# Designing a minibinder against a terminase

How do you hold on to a greasy patch with charges along its rim? On this terminase, a helix and its neighboring loops present hydrophobic side chains close to glutamates and an arginine. A binder has to cover the nonpolar surface while accommodating those charges. All structures and binding changes here are computed, and none has been measured.

The target: MKEDLILSLDPGPEQTGWCEYEPGTHKLQDSGVWANEHAIVKVRVGRFSHLAIEMIASYGMPVGADVFETCLWIGRFIEAAPIKPAVELVFRKDVKMHLCGNTQAKDANIRQAILDQFARTGGGATPQVGTKKQPGPLYGVSTHAWAALGVALTSRAGRAGNKVAA

The starting 90-residue minibinder: MSREELRNKLLEALEEYLNSLDPSDPRYQVLKKLLEALRATTDEEKIMFFALKVKAFALKYSNSEAGKKLASVIDSFFREKIKLLKKEKK

In silico complex, binder last:
């Protein structure tokens, strides 16, 4: 029996930020930024019940080759997933609206909204992240994994299981 | 291949897939709306989004020949777009 575990992706043309989030316990299990060739292996053989993928946007810029390369990879992730009914595309604006109540939210606002959802059990200036000596629940989250965690929290599975307790 | 030709091939493949479904299939109305949205726009970002949604939807149910063909056409559409955009930069 697999736990309810969300694999969430923030894809780019060469690399993908990812996070494994368990909504029932509100725990970040792991996160990283991998080359797409390695991220697709995680999708194909990973142990998750829900796959949430951020839909790429150009943010008003002309749609260039890198954007279509990202689209090709998103399609490959969908095709590789063993649990196709539980694959969800999540738009960046929906992440902003869910976490911050504002489609114009900046990355810093999203990070703060995520921090506000996690316990302040670690050391240092940002207790939700903590320090090596006294880690918080988000210890080790990389810059790109924040976006992927936002996707997980915004997904249908993340919303259904998420408890808003700091 | 031109941008217009690529778009037309995408629309043709989606229409062919839609026609392979029973109108009472829950997927029919969703895919019909996606086809209408793709026909109504020349915005590349919207076309990109709708194409991926179509692929995700087709793969959810796809062991059919039409569904596999649609997924392949969407992949070809993205690959040909990449080629065109790289050529235009030169």
């Amino acid at each position: 029996m697999k736990e309810d575990l969300i694999l969430s992706l923030d894809p780019g043309p060469e690399q993908t930020g990812w996070c494994e989030y368990e909504p029932g316990t509100h725990k970040l299990q792991d996160s990283g930024v991998w080359a797409n060739e390695h991220a697709i292996v995680k999708v194909r053989v990973g142990r998750f019940s829900h796959l949430a993928i951020e839909m790429i946007a150009s943010y008003g810029m002309p749609v260039g080759a890198d954007v279509f390369e990202t689209c090709l990879w998103i399609g490959r992730f969908i095709e590789a997933a063993p649990i196709k009914p539980a694959v969800e595309l999540v738009f960046r604006k929906d992440v902003k609206m869910h976490l911050c109540g504002n489609t114009q939210a900046k990355d810093a606002n999203i990070r703060q909204a995520i921090l506000d959802q996690f316990a302040r059990t670690g050391g240092g200036a940002t207790p939700q992240v903590g320090t090596k000596k006294q880690p918080g629940p988000l210890y080790g989250v990389s810059t790109h994994a924040w976006a992927a965690l936002g996707v997980a929290l915004t997904s249908r599975a993340g919303r259904a299981g998420n408890k808003v307790a700091a | 291949m031109s941008r217009e030709e690529l778009r037309n091939k995408l629309l043709e493949a989606l229409e062919e897939y839609l026609n392979s479904l029973d109108p009472s299939d829950p997927r029919y109305q969703v895919l019909k709306k996606l086809l209408e949205a793709l026909r109504a726009t020349t915005d590349e970002e919207k076309i990109m989004f709708f194409a991926l949604k179509v692929k995700a939807f087709a793969l959810k149910y796809s062991n059919s020949e039409a569904g596999k063909k649609l997924a392949s056409v969407i992949d070809s559409f993205f690959r040909e777009k990449i080629k065109l955009l790289k050529k235009e930069k030169k």

Binder helix 3 lies across target M55, C71, I74 and I78, while helix 4 covers target F68 and L72. Each design is made from the best one so far, called the baseline, and compared with it. Replacements always refer to the binder.

## Design 1: K53Q

Here is the prediction for K53Q: binding is up. On helix 3, lysine only grazes target L89, whereas glutamine rests against it. A neutral side chain may be easier to seat beside a leucine. This becomes the baseline.

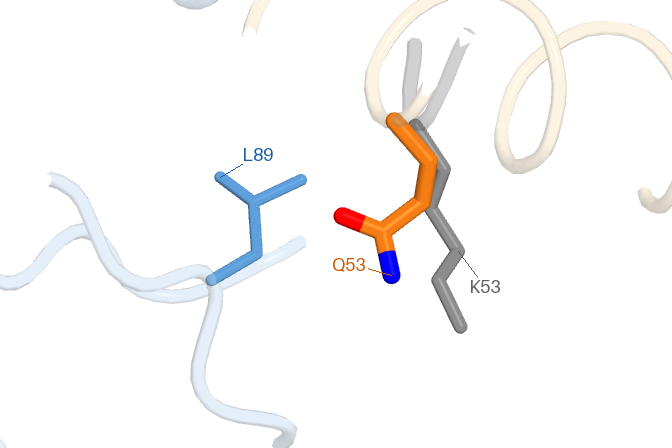
K53Q beside target L89, with the old side chain gray, the new one orange and the target blue. Only one of the repeated predictions is pictured each time, with dashes for its possible hydrogen bonds; only those that persist from model to model count as bonds in the text.

## Design 2: F78R and L85I

For F78R with L85I, predicted binding heads sharply downward, and the binder cannot be placed reliably. In the baseline's helix 4, F78 covers target F68, C71 and L72, and L85 meets target G64, A65 and F68. Burying arginine's charge is a likely problem, though the replacements are not separated.

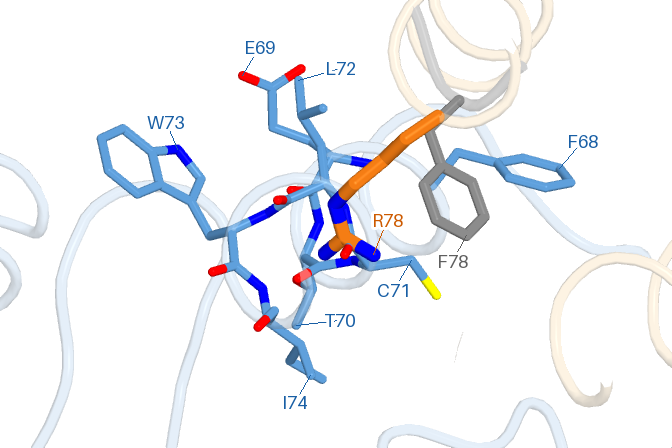
F78R, overlaid on the baseline pose, near target F68, C71 and L72.

## Design 3: E45I and M48K

In the E45I, M48K variant, modelled recognition is far poorer, with no dependable binding geometry. On helix 3, E45 hydrogen-bonds to the backbone of target S58 and Y59, which isoleucine's side chain cannot do. M48 sits among target M55, I56, V67 and C71, probably poor company for a lysine.

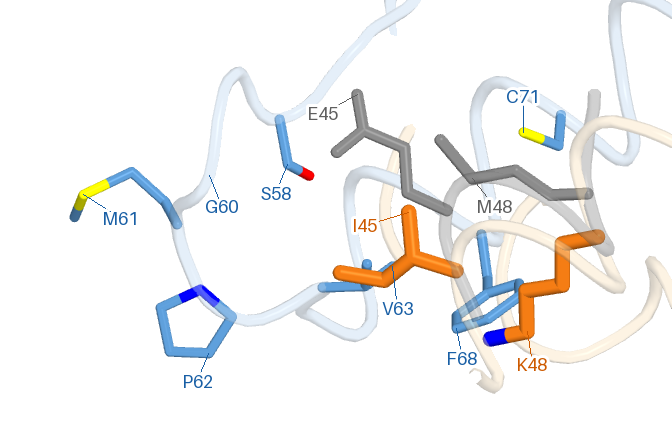
E45I and M48K, overlaid on the baseline pose, near target S58, V63, F68 and C71.

## Design 4: L59D and R79M

Under L59D and R79M, predicted affinity drops steeply and the docking becomes uncertain. Binder L59 touches target E79, so aspartate could bring like charges together. Methionine would remove the like-charge pairing of binder R79 with target R76, but any benefit is hidden.

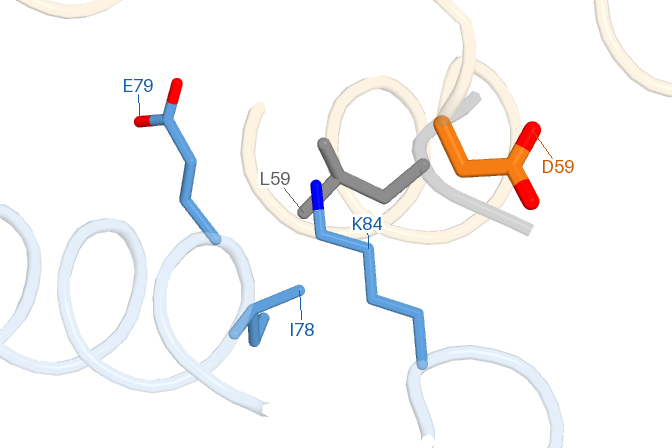
L59D near target I78, E79 and K84.

## Design 5: A71R

The A71R variant is expected to bind worse. Alanine on helix 4 has no steady contact, while arginine forms a salt bridge with target E79. Binder E45 and M48 gain contacts too, so the interactions do not explain the decline.

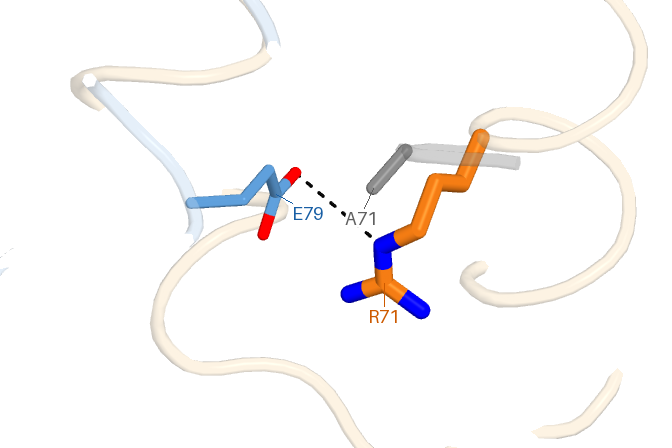
A71R beside target E79.

## Design 6: E44R and E45Q

If you make E44R and E45Q, predicted binding falls a long way, leaving no trustworthy complex. Baseline E44 touches target F68, and E45 bonds to the loop at target S58 and Y59. The charge on this end of helix 3 shifts considerably, but either replacement could be responsible.

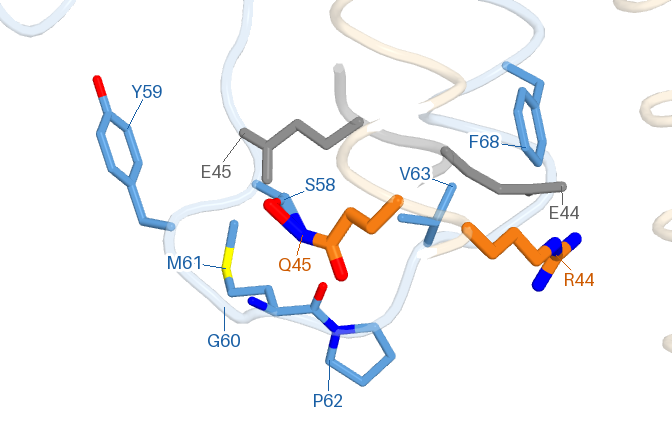
E44R and E45Q near target S58, Y59, V63 and F68.

## Design 7: L52V and L59E

The computed call for L52V with L59E: binding is far down, with the binder's position unresolved. Binder L52 nestles against target M55, C71 and I74, and valine may fall short of them. Position 59 again brings an acid toward target E79.

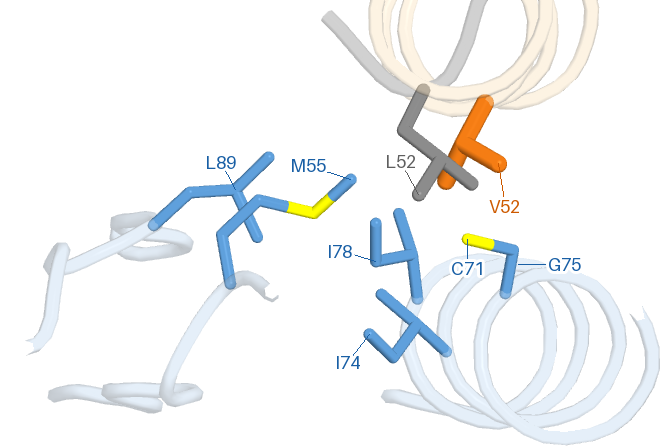
L52V among target M55, C71 and I74.

## Design 8: F49I, A56V and L59V

For F49I, A56V and L59V together, the predicted direction is upward. On helix 3, I49 keeps phenylalanine's contacts with target M55 and F91. V56 extends from target I78 to V87 and L89, and V59 adds target I78 while still touching E79. Binder Q53 loses target L89. Fuller hydrophobic coverage plausibly accounts for the gain, and all three enter the baseline with shared credit.

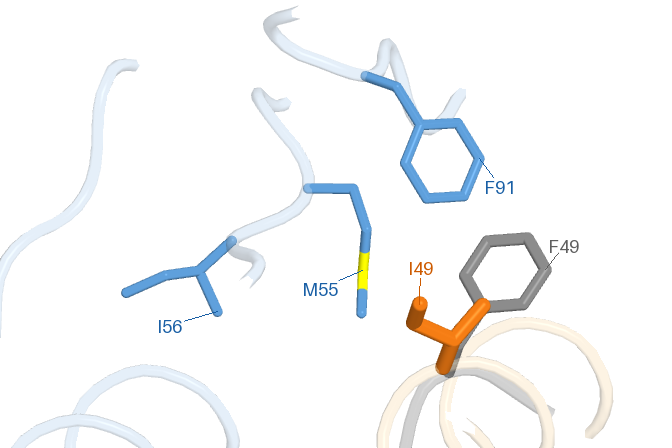
F49I beside target M55, I56 and F91.

## Design 9: L52R and Q53L

With L52R and Q53L, computed recognition is much poorer, and no convincing complex emerges. Binder Q53 now only skims target L89 and F91, so suspicion falls on pushing a charge into L52's nonpolar niche.

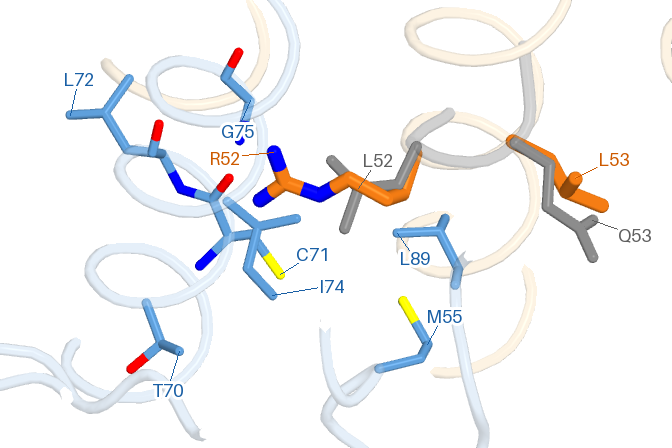
L52R and Q53L, overlaid on the baseline pose, near target M55, C71, I74 and L89.

## Design 10: L52I

Under L52I, predicted affinity goes down. Isoleucine retains target M55, C71 and I74 and even adds L89. Shape may be the issue: branching next to the backbone could suit this niche, or the binder's helix, less well.

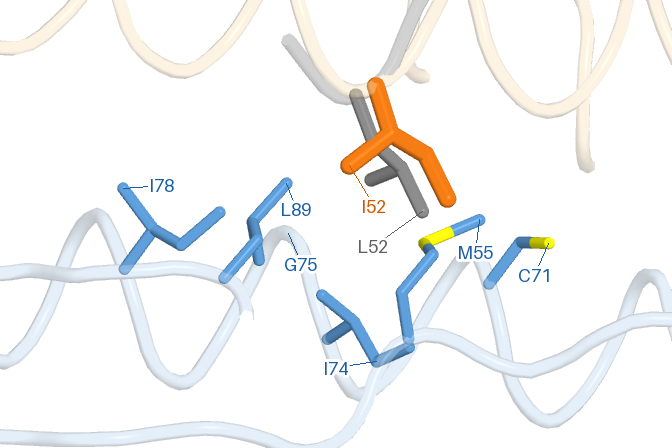
L52I among target M55, C71, I74 and L89.

## Design 11: E44V, M48L and L52M

The E44V, M48L, L52M variant is expected to bind far worse, and its placement is unreliable. Baseline E44 touches target V63, while M48 and L52 share the hydrophobic surface around target M55 and C71. Every newcomer is nonpolar, suggesting that greasiness alone is not enough.

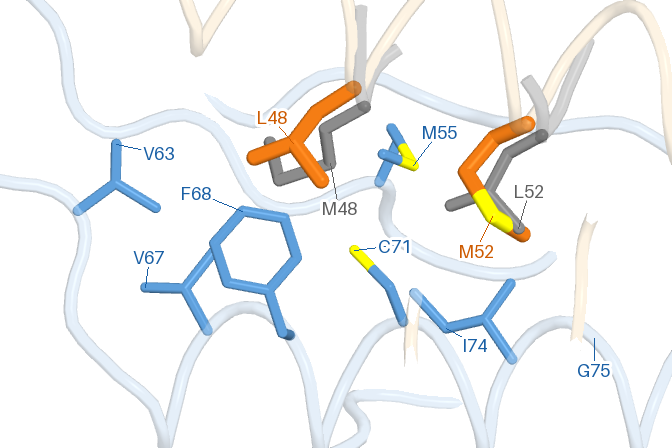
M48L and L52M near target M55, V67, F68, C71 and I74.

## Design 12: D75I

Make D75I, and modelled binding drops sharply. On helix 4, aspartate just brushes target L72, whereas isoleucine settles against L72 and G75. Meanwhile binder K55 and V59 lose their packing with target E79. The new contact may come at the cost of how helix 3 sits.

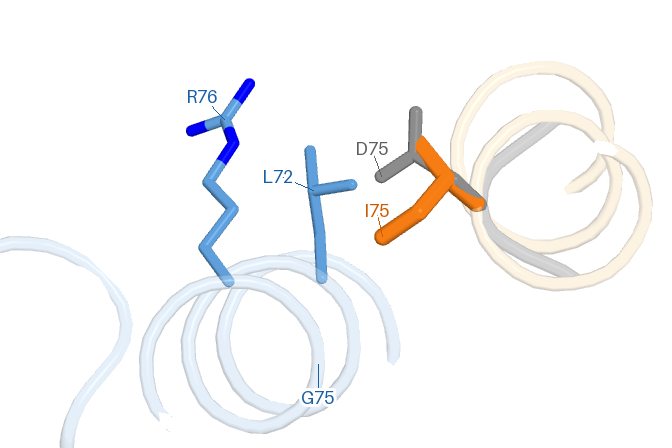
D75I beside target L72, G75 and R76.

## Design 13: E44P, I82M and K86Y

Here is the forecast for E44P, I82M and K86Y: binding is far down, with no well-defined docking. Tyrosine cannot keep binder K86's salt bridge to target E69, methionine alters I82's fit against target F68 and E69, and proline could disturb helix 3. Their effects cannot be untangled.

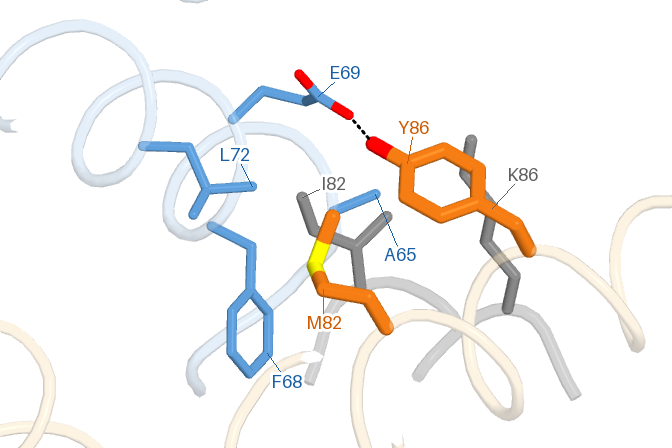
I82M and K86Y near target A65, F68, E69 and L72.

## Design 14: E45A

For E45A, predicted binding shows essentially no change. Alanine gives up the hydrogen bonds to target S58 and Y59 and only grazes S58 and V63, while contacts shift farther along helix 3. Those bonds seem dispensable, so their loss alone is unlikely to explain designs 3 and 6. The baseline keeps E45.

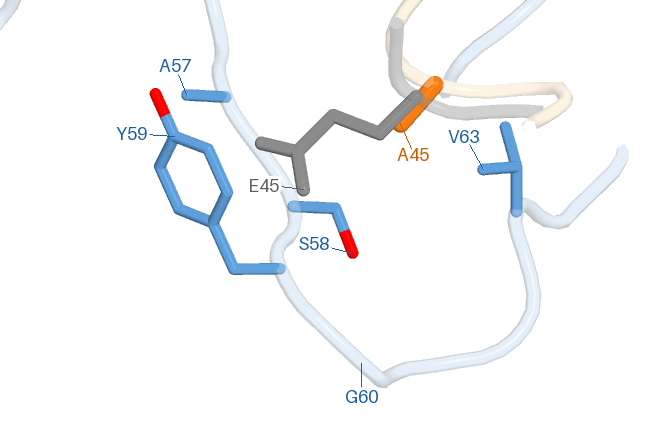
E45A near target A57, S58, Y59 and V63.

## Design 15: L85H

In the L85H variant, predicted recognition improves. Histidine keeps leucine's contacts with target G64, A65 and F68 and adds a hydrogen bond to the backbone of target V63. A ring that both packs and bonds seems to suit this edge of the site. Elsewhere, binder E44 gains target F68 and E45 loses its bond to target Y59. H85 joins the baseline.

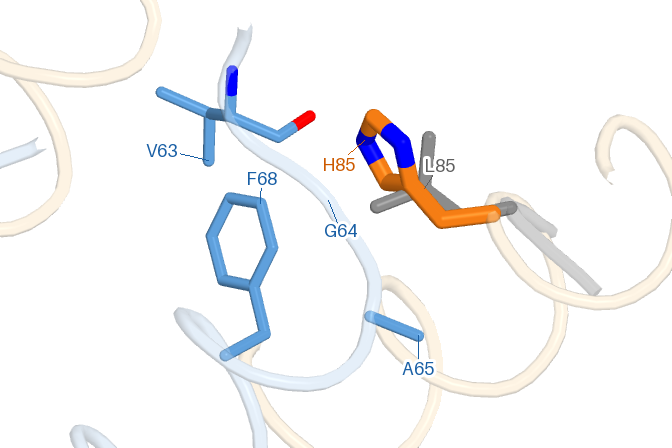
L85H beside target V63, G64, A65 and F68.

## Design 16: F78Y

Under F78Y, computed affinity declines. Tyrosine touches the same target F68, C71 and L72, but its hydroxyl finds no hydrogen-bond partner on the target, and binder M48 loses target I56. As with arginine earlier, a polar group may be costly here.

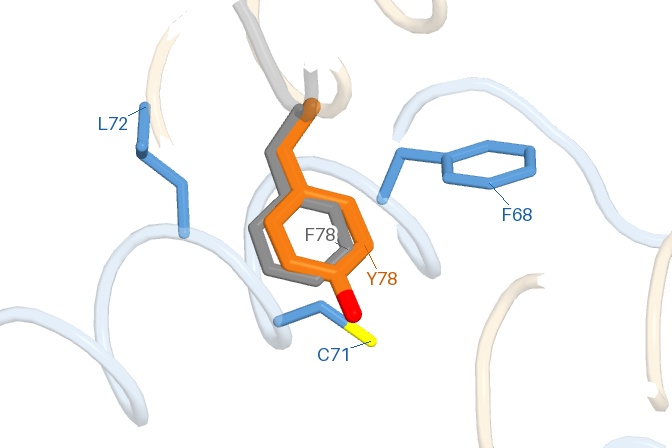
F78Y against target F68, C71 and L72.

## Design 17: Y17F and K60Q

The Y17F, K60Q variant is predicted to bind better. Position 17, on helix 1, has no steady target contact either way. Glutamine trades K60's hydrogen bonds to the backbone of target P82, I83 and P85 for packing against K84 and P85, perhaps helped by removing a positive charge near that lysine. Binder M48, I49 and V59 gain contacts, while F78 loses target F68 and H85 loses its hydrogen bond. Neither replacement is isolated, and both are kept.

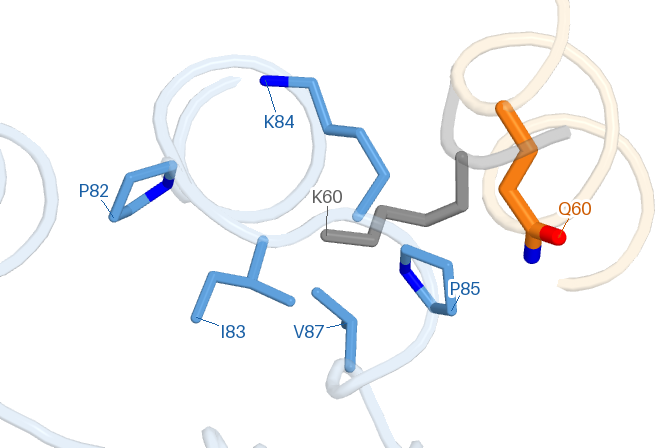
K60Q near target P82, I83, K84, P85 and V87.

## What this target wants

The best design carries Y17F, F49I, K53Q, A56V, L59V, K60Q and L85H. It is predicted to bind far better than the start, with a confidently modelled interface.

Its sequence: MSREELRNKLLEALEEFLNSLDPSDPRYQVLKKLLEALRATTDEEKIMIFALQVKVFAVQYSNSEAGKKLASVIDSFFREKIKLHKKEKK

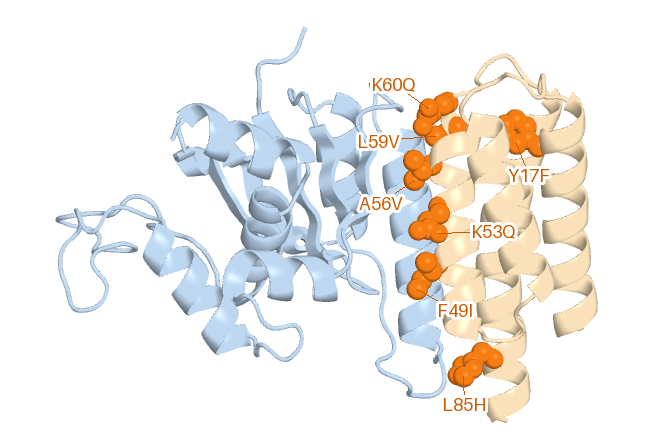
The final complex, with the target pale blue, the binder pale orange and the replaced side chains as orange spheres.

The predictions favor a closely fitted hydrophobic core. Binder M48, L52 and F78 surround target C71, with leucine preferred to isoleucine at 52 and phenylalanine to tyrosine at 78. Compact branched residues at binder 49, 56 and 59 work as a set over target M55, F91, L89 and I78, while binder I82 covers target F68 and L72.

At the rim, the favored design has neutral polar residues at 53, 60 and 85, and binder K55 pairs with target E79. Position 45 tolerates alanine.

The predictions argue against isoleucine at 75, arginine at 71 and, less certainly because other replacements came along, charges in the core or acids at 59. An added salt bridge or hydrophobic contact does not by itself raise predicted affinity here.